# Nanobody contacts along the strands of a Nitrospira single-stranded DNA-binding protein

An asparagine on one strand of the target, the single-stranded DNA-binding protein of Nitrospira, lay at the centre of the site, hydrogen-bonded to the backbone of the nanobody's CDR3 loop.

Target sequence: MTYAHVELVGRVATTPVCAAVGARRVTNLRVAIDRPIQATRPGHTPPLFLSVCIWDHALDHQLPSLTKGQTVKVTGRLDTRTSAHTGLTYTHVVTDHIELMPPEVHRRAA

Starting nanobody (VHH): QVQLQESGGGLVQAGGSLRLSCAASGHTISGYDMGWFRQAPGKEREFVGAIFSRGGDTSYADSVKDRFTISRDNAKNTVYLEMNNLKPEDTAVYYCAAIQDYAPAFLLADGYDYWGQGTQVTVSS

Here is the predicted structure of the unmutated complex.
Amino acid sequence: MTYAHVELVGRVATTPVCAAVGARRVTNLRVAIDRPIQATRPGHTPPLFLSVCIWDHALDHQLPSLTKGQTVKVTGRLDTRTSAHTGLTYTHVVTDHIELMPPEVHRRAA
Amino acid sequence: QVQLQESGGGLVQAGGSLRLSCAASGHTISGYDMGWFRQAPGKEREFVGAIFSRGGDTSYADSVKDRFTISRDNAKNTVYLEMNNLKPEDTAVYYCAAIQDYAPAFLLADGYDYWGQGTQVTVSS
């Protein structure tokens, strides 16, 4: 058996959308992950964006409602699909665990 | 190659009902997850509900749950959105969308491959 497992730390980039599917709830959102400085070129360095799917069993009950701008750590399975119509590939994470991370404290350096 | 066309929109009084249709052509919809989205002027396109290709499961935004019902008629290659107890807040252009048998991000509009042109629903108070 093969699989792709991922751990990421990034910012919630979209307002999370949540809905019920039967007796369960699912939340979809995007996470933005900054690219390393040495791996980027000026003018061509957008963040890496990943779609994240969170089922209710993956949420810690102590975790407050997710909102845009929060820093999160997500672990889970990586999956992709390629549109048969456009040829574009969409990448997403099916979450096993998500937790809030404190934001990086950059004010100390000033 | 799936082409989608919404119909059934119009003006309706608050508390009223309306049924939207999404007719598909080019391919059968039996292998597609089908979603409904809406966009009010000056707002982003938002999820309304979806019906999945397997099992006939459905999902609805909290704002429309228990008022809206999605159904599928594979023989007519059509998906329906039945809207009851309509409110002025439901005023929007409603769009039908499709993605082939895979919708882990079905709440996000950019996860869908095919889109209709939209049909206007206006709910007056």
């Amino acid at each position: 058996m093969t699989y792709a497992h991922v751990e990421l730390v990034g910012r919630v980039a979209t307002t999370p959308v949540c809905a019920a599917v039967g007796a369960r709830r699912v939340t979809n959102l995007r996470v933005a992950i900054d690219r390393p400085i040495q791996a980027t070129r000026p003018g061509h360095t957008p963040p890496l964006f990943l779609s994240v799917c969170i089922w209710d069993h993956a949420l810690d009950h102590q975790l407050p409602s997710l909102t845009k701008g929060q820093t999160v750590k997500v672990t889970g399975r990586l999956d992709t699909r390629t549109s048969a119509h456009t040829g574009l590939t969409y990448t997403h994470v099916v979450t096993d665990h998500i937790e809030l991370m404190p934001p990086e404290v950059h004010r100390r350096a000033a | 190659q799936v082409q989608l066309q919404e119909s059934g929109g119009g003006l309706v009084q608050a508390g009223g009902s309306l049924r939207l249709s999404c007719a598909a052509s080019g391919h059968t919809i039996s292998g597609y997850d089908m979603g409904w989205f809406r966009q009010a002027p000056g707002k982003e396109r938002e999820f309304v509900g979806a019906i999945f290709s397997r099992g006939g499961d459905t999902s609805y935004a909290d704002s429309v749950k228990d008022r809206f019902t999605i159904s599928r008629d594979n023989a007519k290659n059509t998906v329906y959105l039945e809207m009851n107890n309509l409110k002025p807040e439901d005023t929007a252009v409603y769009y039908c969308a499709a993605i082939q048998d895979y919708a882990p991000a079905f709440l996000l509009a950019d996860g869908y491959d095919y889109w209709g042109q939209g049909t206007q629903v206006t709910v007056s108070s």

Residues are numbered sequentially along each chain, not by an antibody scheme. Around this asparagine, Asn28, the target presented a nonpolar patch (Val17, Ala19, Val21 and Val26) and the positive charges of Arg25, Arg30 and Arg81. CDR3 made most of the binder's contacts, while CDR2 and the framework met the stretch from target Ala19 to Arg25. All structures and effects were computed rather than measured, with each outcome resting on a prediction model's assessment of the interface.

## The hydrophobic centre of CDR3

The starting design served as the current lead for Leu108→Phe/Tyr114→Lys. In CDR3, Leu108 had rested against target Asn28, Leu29 and Arg30, and Tyr114 against target His85. Computed binding went down. Phe108 kept its neighbours and added target Val17, while Lys114 still lay against His85 and hydrogen-bonded to it. These contacts did not explain the decline, and neither mutation could be blamed individually.

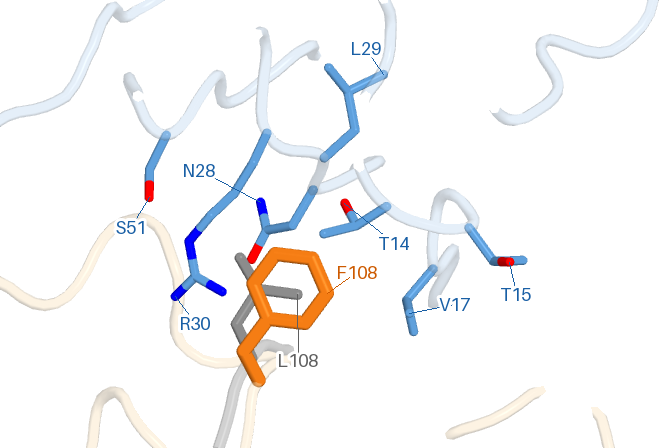
Leu108→Phe beside target Val17, Asn28, Leu29 and Arg30, with the old side chain gray, the new one orange and target residues blue. Each close-up shows one of several predicted models, with close polar atoms joined by dashes; the text follows the consensus of the predictions, so the two can differ.

Ala105→Lys/Leu108→Arg placed two positive charges in CDR3, where the alanine had grazed target Asn28 and the leucine had covered Asn28 to Arg30. The pair was predicted to be very harmful. The binder could no longer be placed reliably, plausibly because the new charges were repelled by target Arg30 and Arg81.

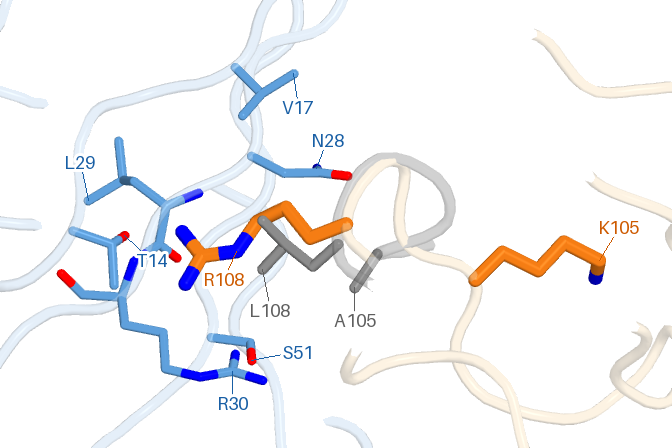
Ala105→Lys/Leu108→Arg laid onto the earlier design's pose, near target Asn28, Arg30 and Ser51.

Leu107→Pro/Leu108→Asp replaced the same leucine and its neighbour. Binder Leu107 had contacted target residues 17 to 19 and 26 to 28, with a backbone hydrogen bond to Asn28. The modelled interaction became far weaker, and no dependable arrangement emerged. Proline lacks a backbone NH and aspartate is costly to bury, so either could have disrupted this segment.

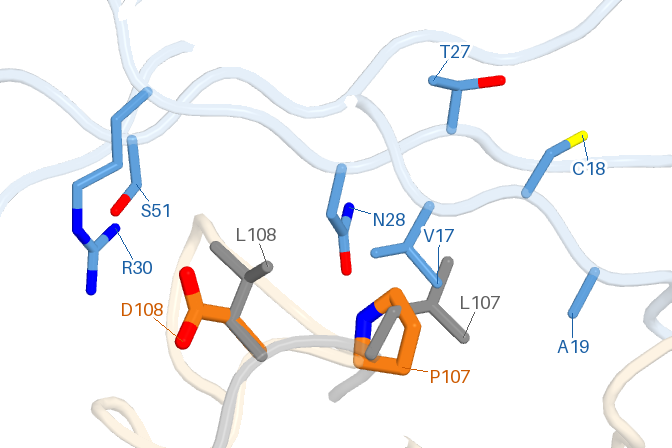
Leu107→Pro/Leu108→Asp superimposed on the earlier design's pose, with target Val17, Ala19, Asn28 and Arg30.

## The CDR2 edge and the length of CDR3

Thr58→Ile altered a CDR2 residue that had only brushed target Ala20, Val21 and Gly22. The mutation was predicted to be harmless but brought no gain, and it was not kept. Ile58 made just a glancing contact with Gly22, suggesting that this side chain contributed little to the interface.

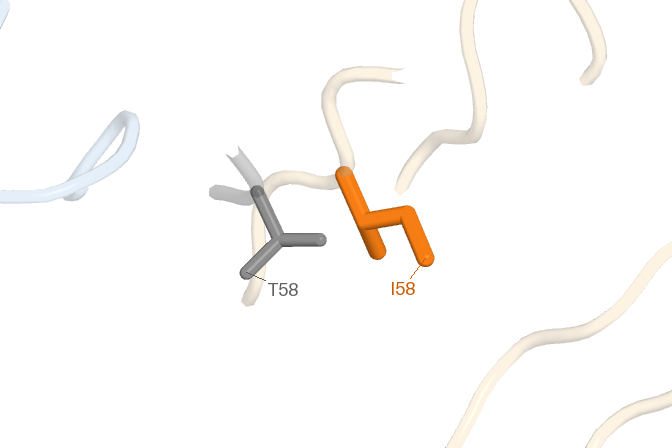
Thr58→Ile, with no target residue close enough to be drawn.

Asp110→Pro removed the CDR3 carboxylate that had formed a salt bridge with target Arg30. Computed binding fell steeply, and the geometry of the complex became uncertain. Loss of the charge pair was a likely cause, although proline may also have distorted the loop.

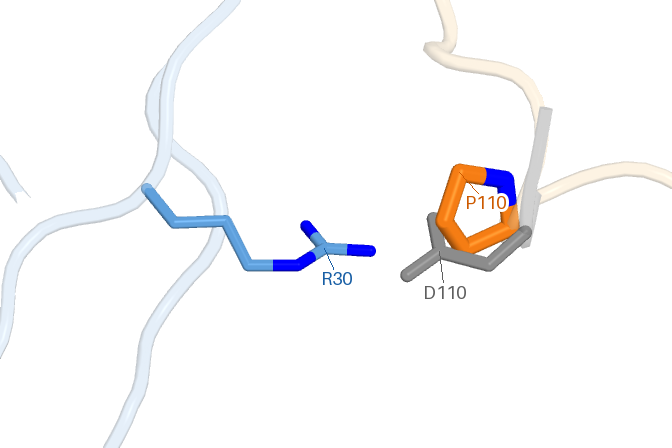
Asp110→Pro laid onto the earlier design's pose, beside target Arg30.

Ser59→Val/Leu107→Met changed both loops. In CDR2, Ser59 had hydrogen-bonded to the backbone of target Ala20, while CDR3 Leu107 had spanned the target strands carrying Val17 and Asn28. This variant was expected to hurt severely. Its placement was too uncertain to assign contacts, so a poor fit of the longer methionine could not be distinguished from crowding by the branched valine.

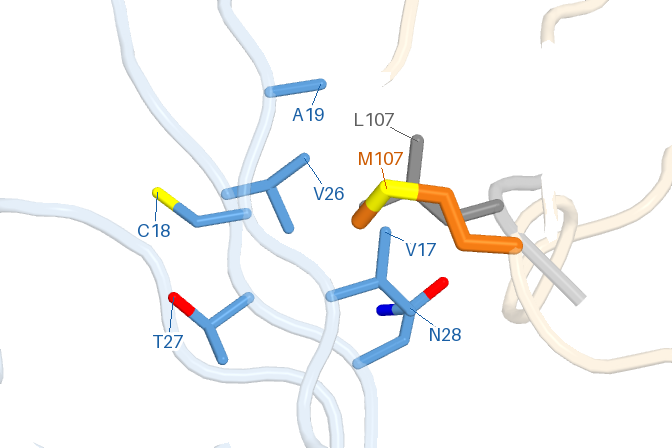
Leu107→Met among target Val17, Cys18, Ala19, Val26 and Asn28.

Leu107→Ala/Gly111→Leu shortened that strand-spanning leucine and added a side chain where CDR3 Gly111 had scarcely reached target Arg81. The modelled interaction got weaker. Ala107 retained target Val17 and Asn28, including the backbone hydrogen bond, but lost Cys18, Ala19, Val26 and Thr27. Leu111 gained a backbone hydrogen bond to Arg81 and contact with target Tyr90, which apparently did not make up for the lost packing.

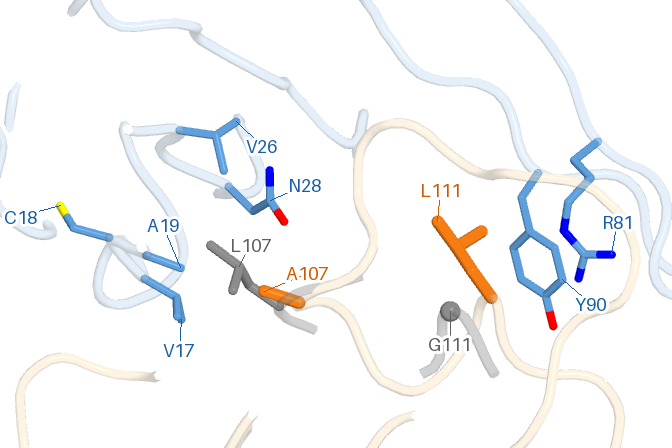
Leu107→Ala/Gly111→Leu with target Val17, Asn28, Arg81 and Tyr90.

Asp113→Asn neutralised a CDR3 residue that had made a salt bridge with target Arg81 and a hydrogen bond to Ser83. The mutation was predicted to be harmful. Asn113 held no persistent contact, and binder Pro104, Phe106 and Tyr114 each lost an interaction as well. Because the two side chains are similar in shape, the charge probably helped to position the loop in this design.

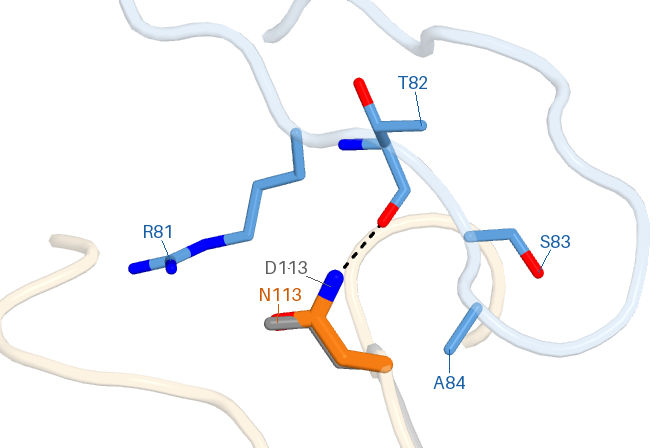
Asp113→Asn near target Arg81 and Ser83, with the old binder laid onto the new pose.

Leu108→Phe/Gly111→Ile enlarged two CDR3 residues, one that had lain along target Asn28 to Arg30 and one that had skimmed Arg81. Computed binding went up, and the variant became the current lead. Phe108 touched the same three residues as the leucine, while Ile111 had no consistent partner. The ring may have covered the strand more fully, or isoleucine may have stiffened the loop, but the contacts did not settle which mutation mattered.

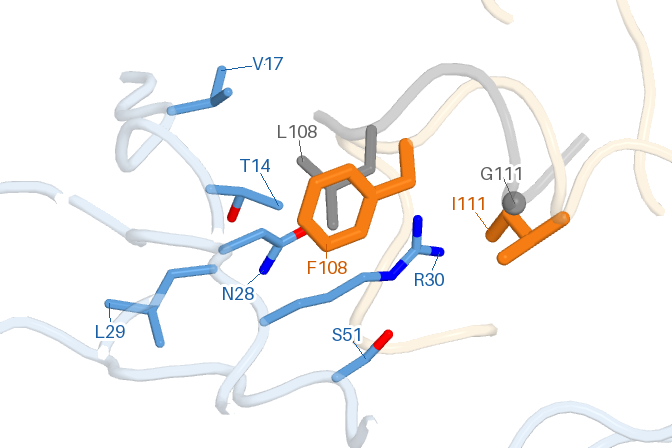
Leu108→Phe/Gly111→Ile with target Val17, Asn28, Leu29 and Arg30.

Thr58→Tyr/Phe106→Tyr was made on this new lead. Binder Thr58 had been marginally in contact with target Ala20 to Gly22, and Phe106 had leaned on target Val26 while its backbone bonded to Asn28. The modelled interaction became much weaker. Tyr58 stayed peripheral, whereas Tyr106 left both partners to pack against and hydrogen-bond with target His92. The added hydroxyl may have disfavoured the nonpolar site, though that mutation was not tested alone.

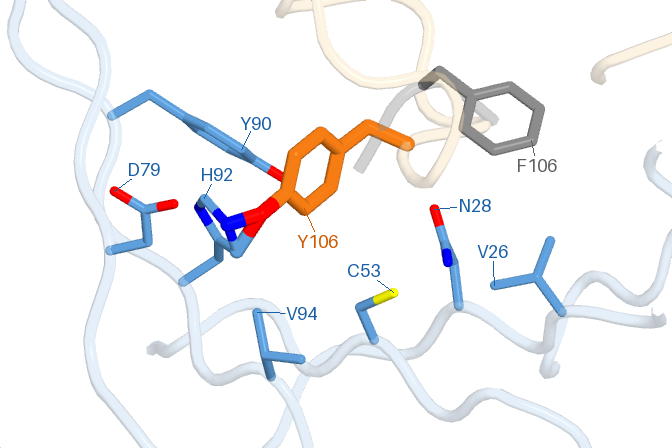
Phe106→Tyr with target Val26, Asn28, Tyr90 and His92.

Thr58→Ile/Ser59→Gly changed the lightly contacting CDR2 threonine together with the serine that had bonded to the backbone of target Ala20. The pair was predicted to be helpful, and both mutations were carried forward. The new residues made only faint contact around target Ala20 and Val21, and the serine's hydrogen bond was gone. Since Ile58 alone had been neutral in the starting design, glycine may have let the backbone settle more favourably, although the contacts offered no direct explanation.

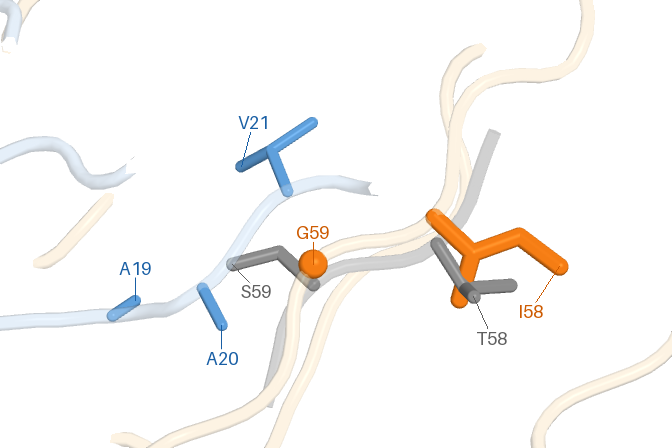
Thr58→Ile/Ser59→Gly beside target Ala19, Ala20 and Val21.

## The CDR3 segment around target Asn28

Pro104→Trp/Asp110→Val altered two CDR3 positions. In the current lead, Pro104 had sat against target Cys53, His92 and Val94 with a backbone hydrogen bond to Asn28. Asp110 had paired with target Arg30 and bonded through its backbone to Tyr90. Computed binding dropped sharply. Trp104 only grazed target Trp55, Arg77 and Val94, and Val110 merely touched Tyr90. Tryptophan was probably too large for the proline's niche, and valine could not replace the salt bridge.

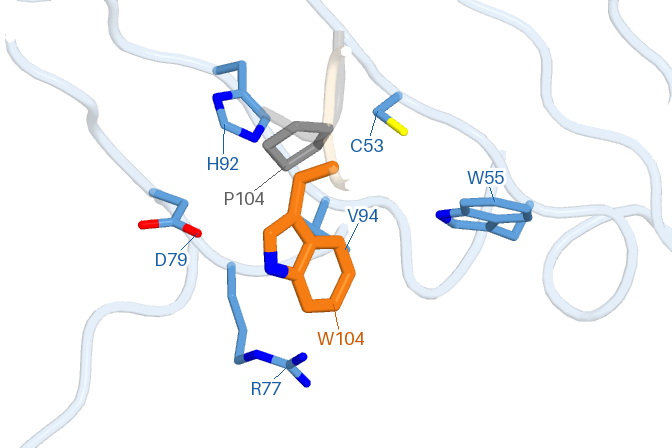
Pro104→Trp with target Cys53, Trp55, Arg77, His92 and Val94.

Phe106→Trp/Leu107→Asn replaced two binder residues whose backbones had bonded to target Asn28 and whose side chains had covered the patch around Val17 and Val26. The variant was expected to hurt greatly. Trp106 reached target Ala19, Val21 and Val26, and Asn107 hydrogen-bonded to Asn28 and the Val17 backbone. However, the backbone bonds from binder positions 104, 106 and 107 to Asn28 all disappeared, suggesting that the new contacts came at the cost of the loop's alignment.

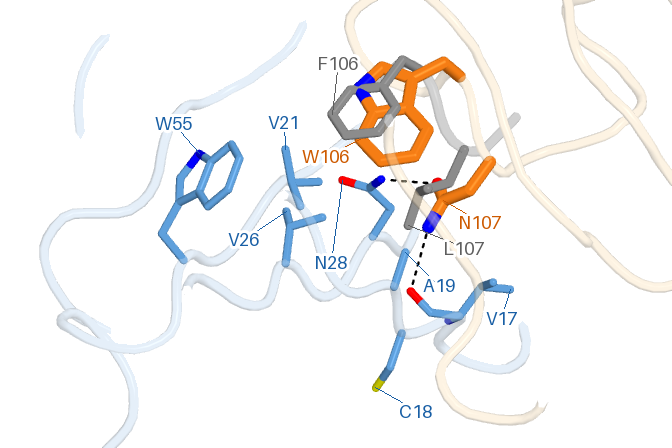
Phe106→Trp/Leu107→Asn with target Val17, Ala19, Val21, Val26 and Asn28.

Ala105→Asp introduced a negative charge where the binder's alanine had lightly touched target Asn28 and Ser51. The modelled interaction got stronger, and the mutation joined the current lead. Asp105 formed a salt bridge with target Arg81 and both packed against and hydrogen-bonded to Ser51. These complementary polar contacts appeared to outweigh binder Leu107's loss of contact with target Val26 and Thr27.

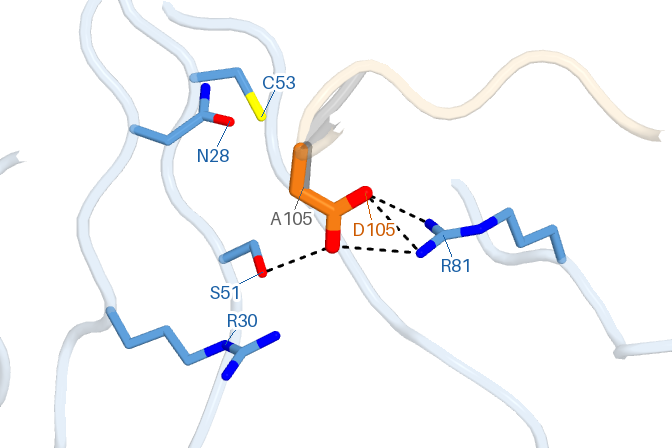
Ala105→Asp with target Asn28, Ser51 and Arg81.

Leu107→Gly removed the binder side chain that had continued to cover target Val17, Cys18, Ala19 and Asn28. Computed binding decreased. Gly107 preserved the backbone hydrogen bond to Asn28 but none of the packing, and several other contacts shifted. The hydrogen bond alone therefore seemed insufficient, and glycine's flexibility may have added to the cost.

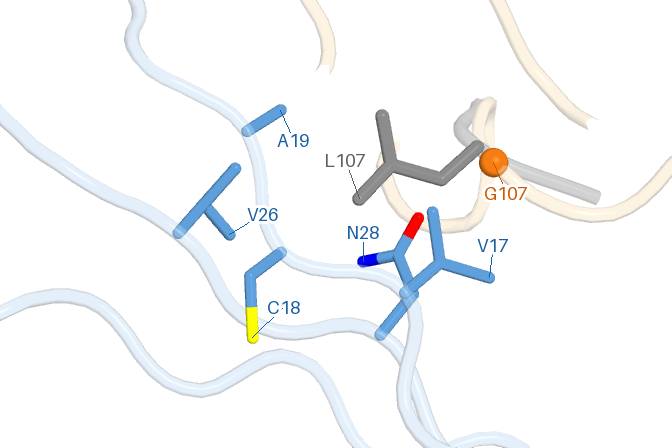
Leu107→Gly beside target Val17, Cys18, Ala19 and Asn28.

## The acidic flanks and the central strand contact

Asp57→Phe/Asp113→His exchanged two binder carboxylates for rings. Asp57 in CDR2 had rested on target Val21, while Asp113 in this lead had hydrogen-bonded to target Ser83 and touched His85. The combination was predicted to be harmful. Both new residues kept those partners, but binder Pro104 lost target Val94, and Asp110 and Ile111 lost target Tyr90. A shift of CDR3, or less attraction to the arginine-rich surface, might have been responsible.

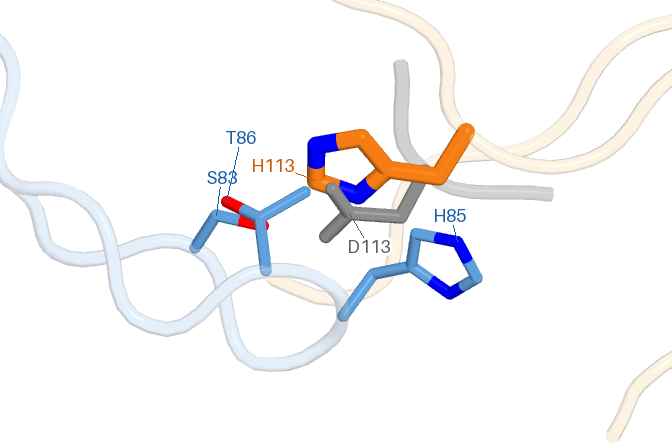
Asp113→His near target Ser83, His85 and Thr86.

Leu107→Pro, now on its own, replaced the leucine that had contacted target Val17 to Ala19 and bonded through its backbone to Asn28. The modelled interaction weakened drastically. Pro107 still touched Val17 and Asn28, but the hydrogen bond was absent. Glycine had kept that bond at a smaller penalty in the same lead, which suggested that the backbone NH mattered in addition to the side chain.

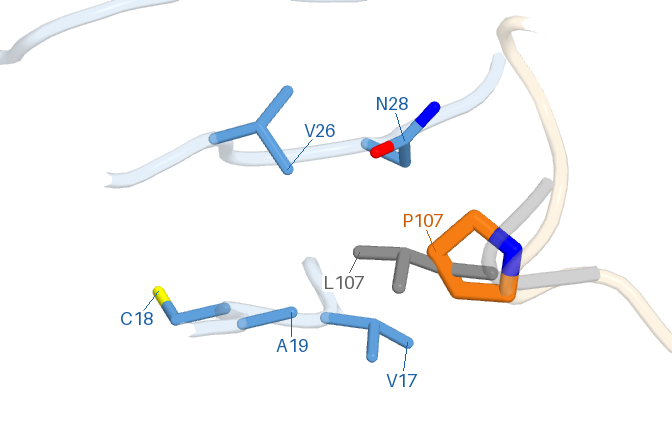
Leu107→Pro with target Val17, Ala19, Val26 and Asn28.

Asp110→Asn/Asp113→Ile neutralised two CDR3 aspartates, the first of which had engaged target Arg30 and Tyr90, and the second Ser83 and His85. Computed binding went down by a wide margin. Asn110 hardly reached Arg30 and lost the backbone bond to Tyr90, while Ile113 kept only His85. The broken salt bridge was a likely contributor, as every variant lacking Asp110 fared much worse, although each also brought a proline or a second mutation.

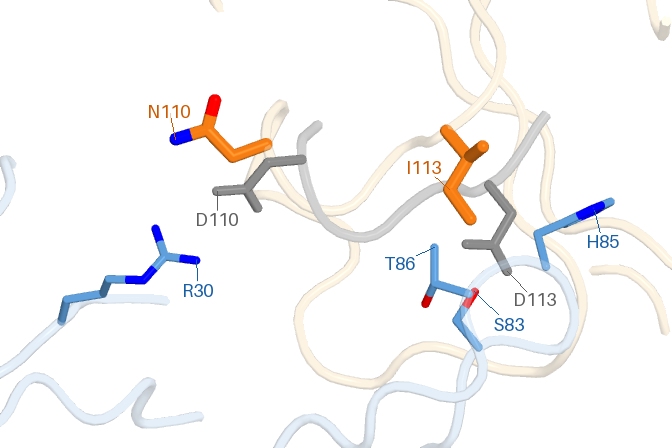
Asp110→Asn/Asp113→Ile with target Arg30, Ser83 and His85.

## The whole interface

The best design carried Thr58→Ile/Ser59→Gly/Ala105→Asp/Leu108→Phe/Gly111→Ile. Its interface was predicted with confidence, and its computed binding was far stronger than that of the starting nanobody.

Final sequence: QVQLQESGGGLVQAGGSLRLSCAASGHTISGYDMGWFRQAPGKEREFVGAIFSRGGDIGYADSVKDRFTISRDNAKNTVYLEMNNLKPEDTAVYYCAAIQDYAPDFLFADIYDYWGQGTQVTVSS

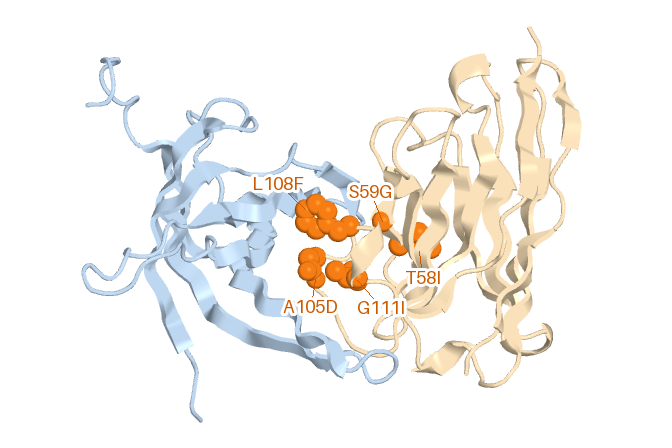
The final complex, with the target pale blue, the binder pale orange and side chains that differ from the start as orange spheres.

The predictions favoured a CDR3 whose backbone hydrogen-bonded to target Asn28 at positions 104, 106 and 107, supported by well-fitted nonpolar side chains. A compact Pro104 suited target Cys53, His92 and Val94, Phe106 suited target Val26, and Leu107 covered target Val17 to Ala19. Binder position 108 accommodated leucine or phenylalanine along target Asn28 to Arg30. Phenylalanine featured in a gain only alongside Ile111, which in the final complex lay against target Arg81 and Tyr90.

Around this core, the predictions preferred acidic binder residues: Asp105 for target Ser51 and Arg81, Asp110 for target Arg30, and Asp113 near target Ser83 and His85. At the CDR2 edge they favoured Ile58 with Gly59, although neither made substantial contact. They argued against adding positive charge at the centre of CDR3, removing its aspartates, or shortening Leu107, and especially against proline at that position. Variants with a polar residue at 107 or bulkier rings at 104 or 106 were also strongly disfavoured, although those mutations were tested only in pairs.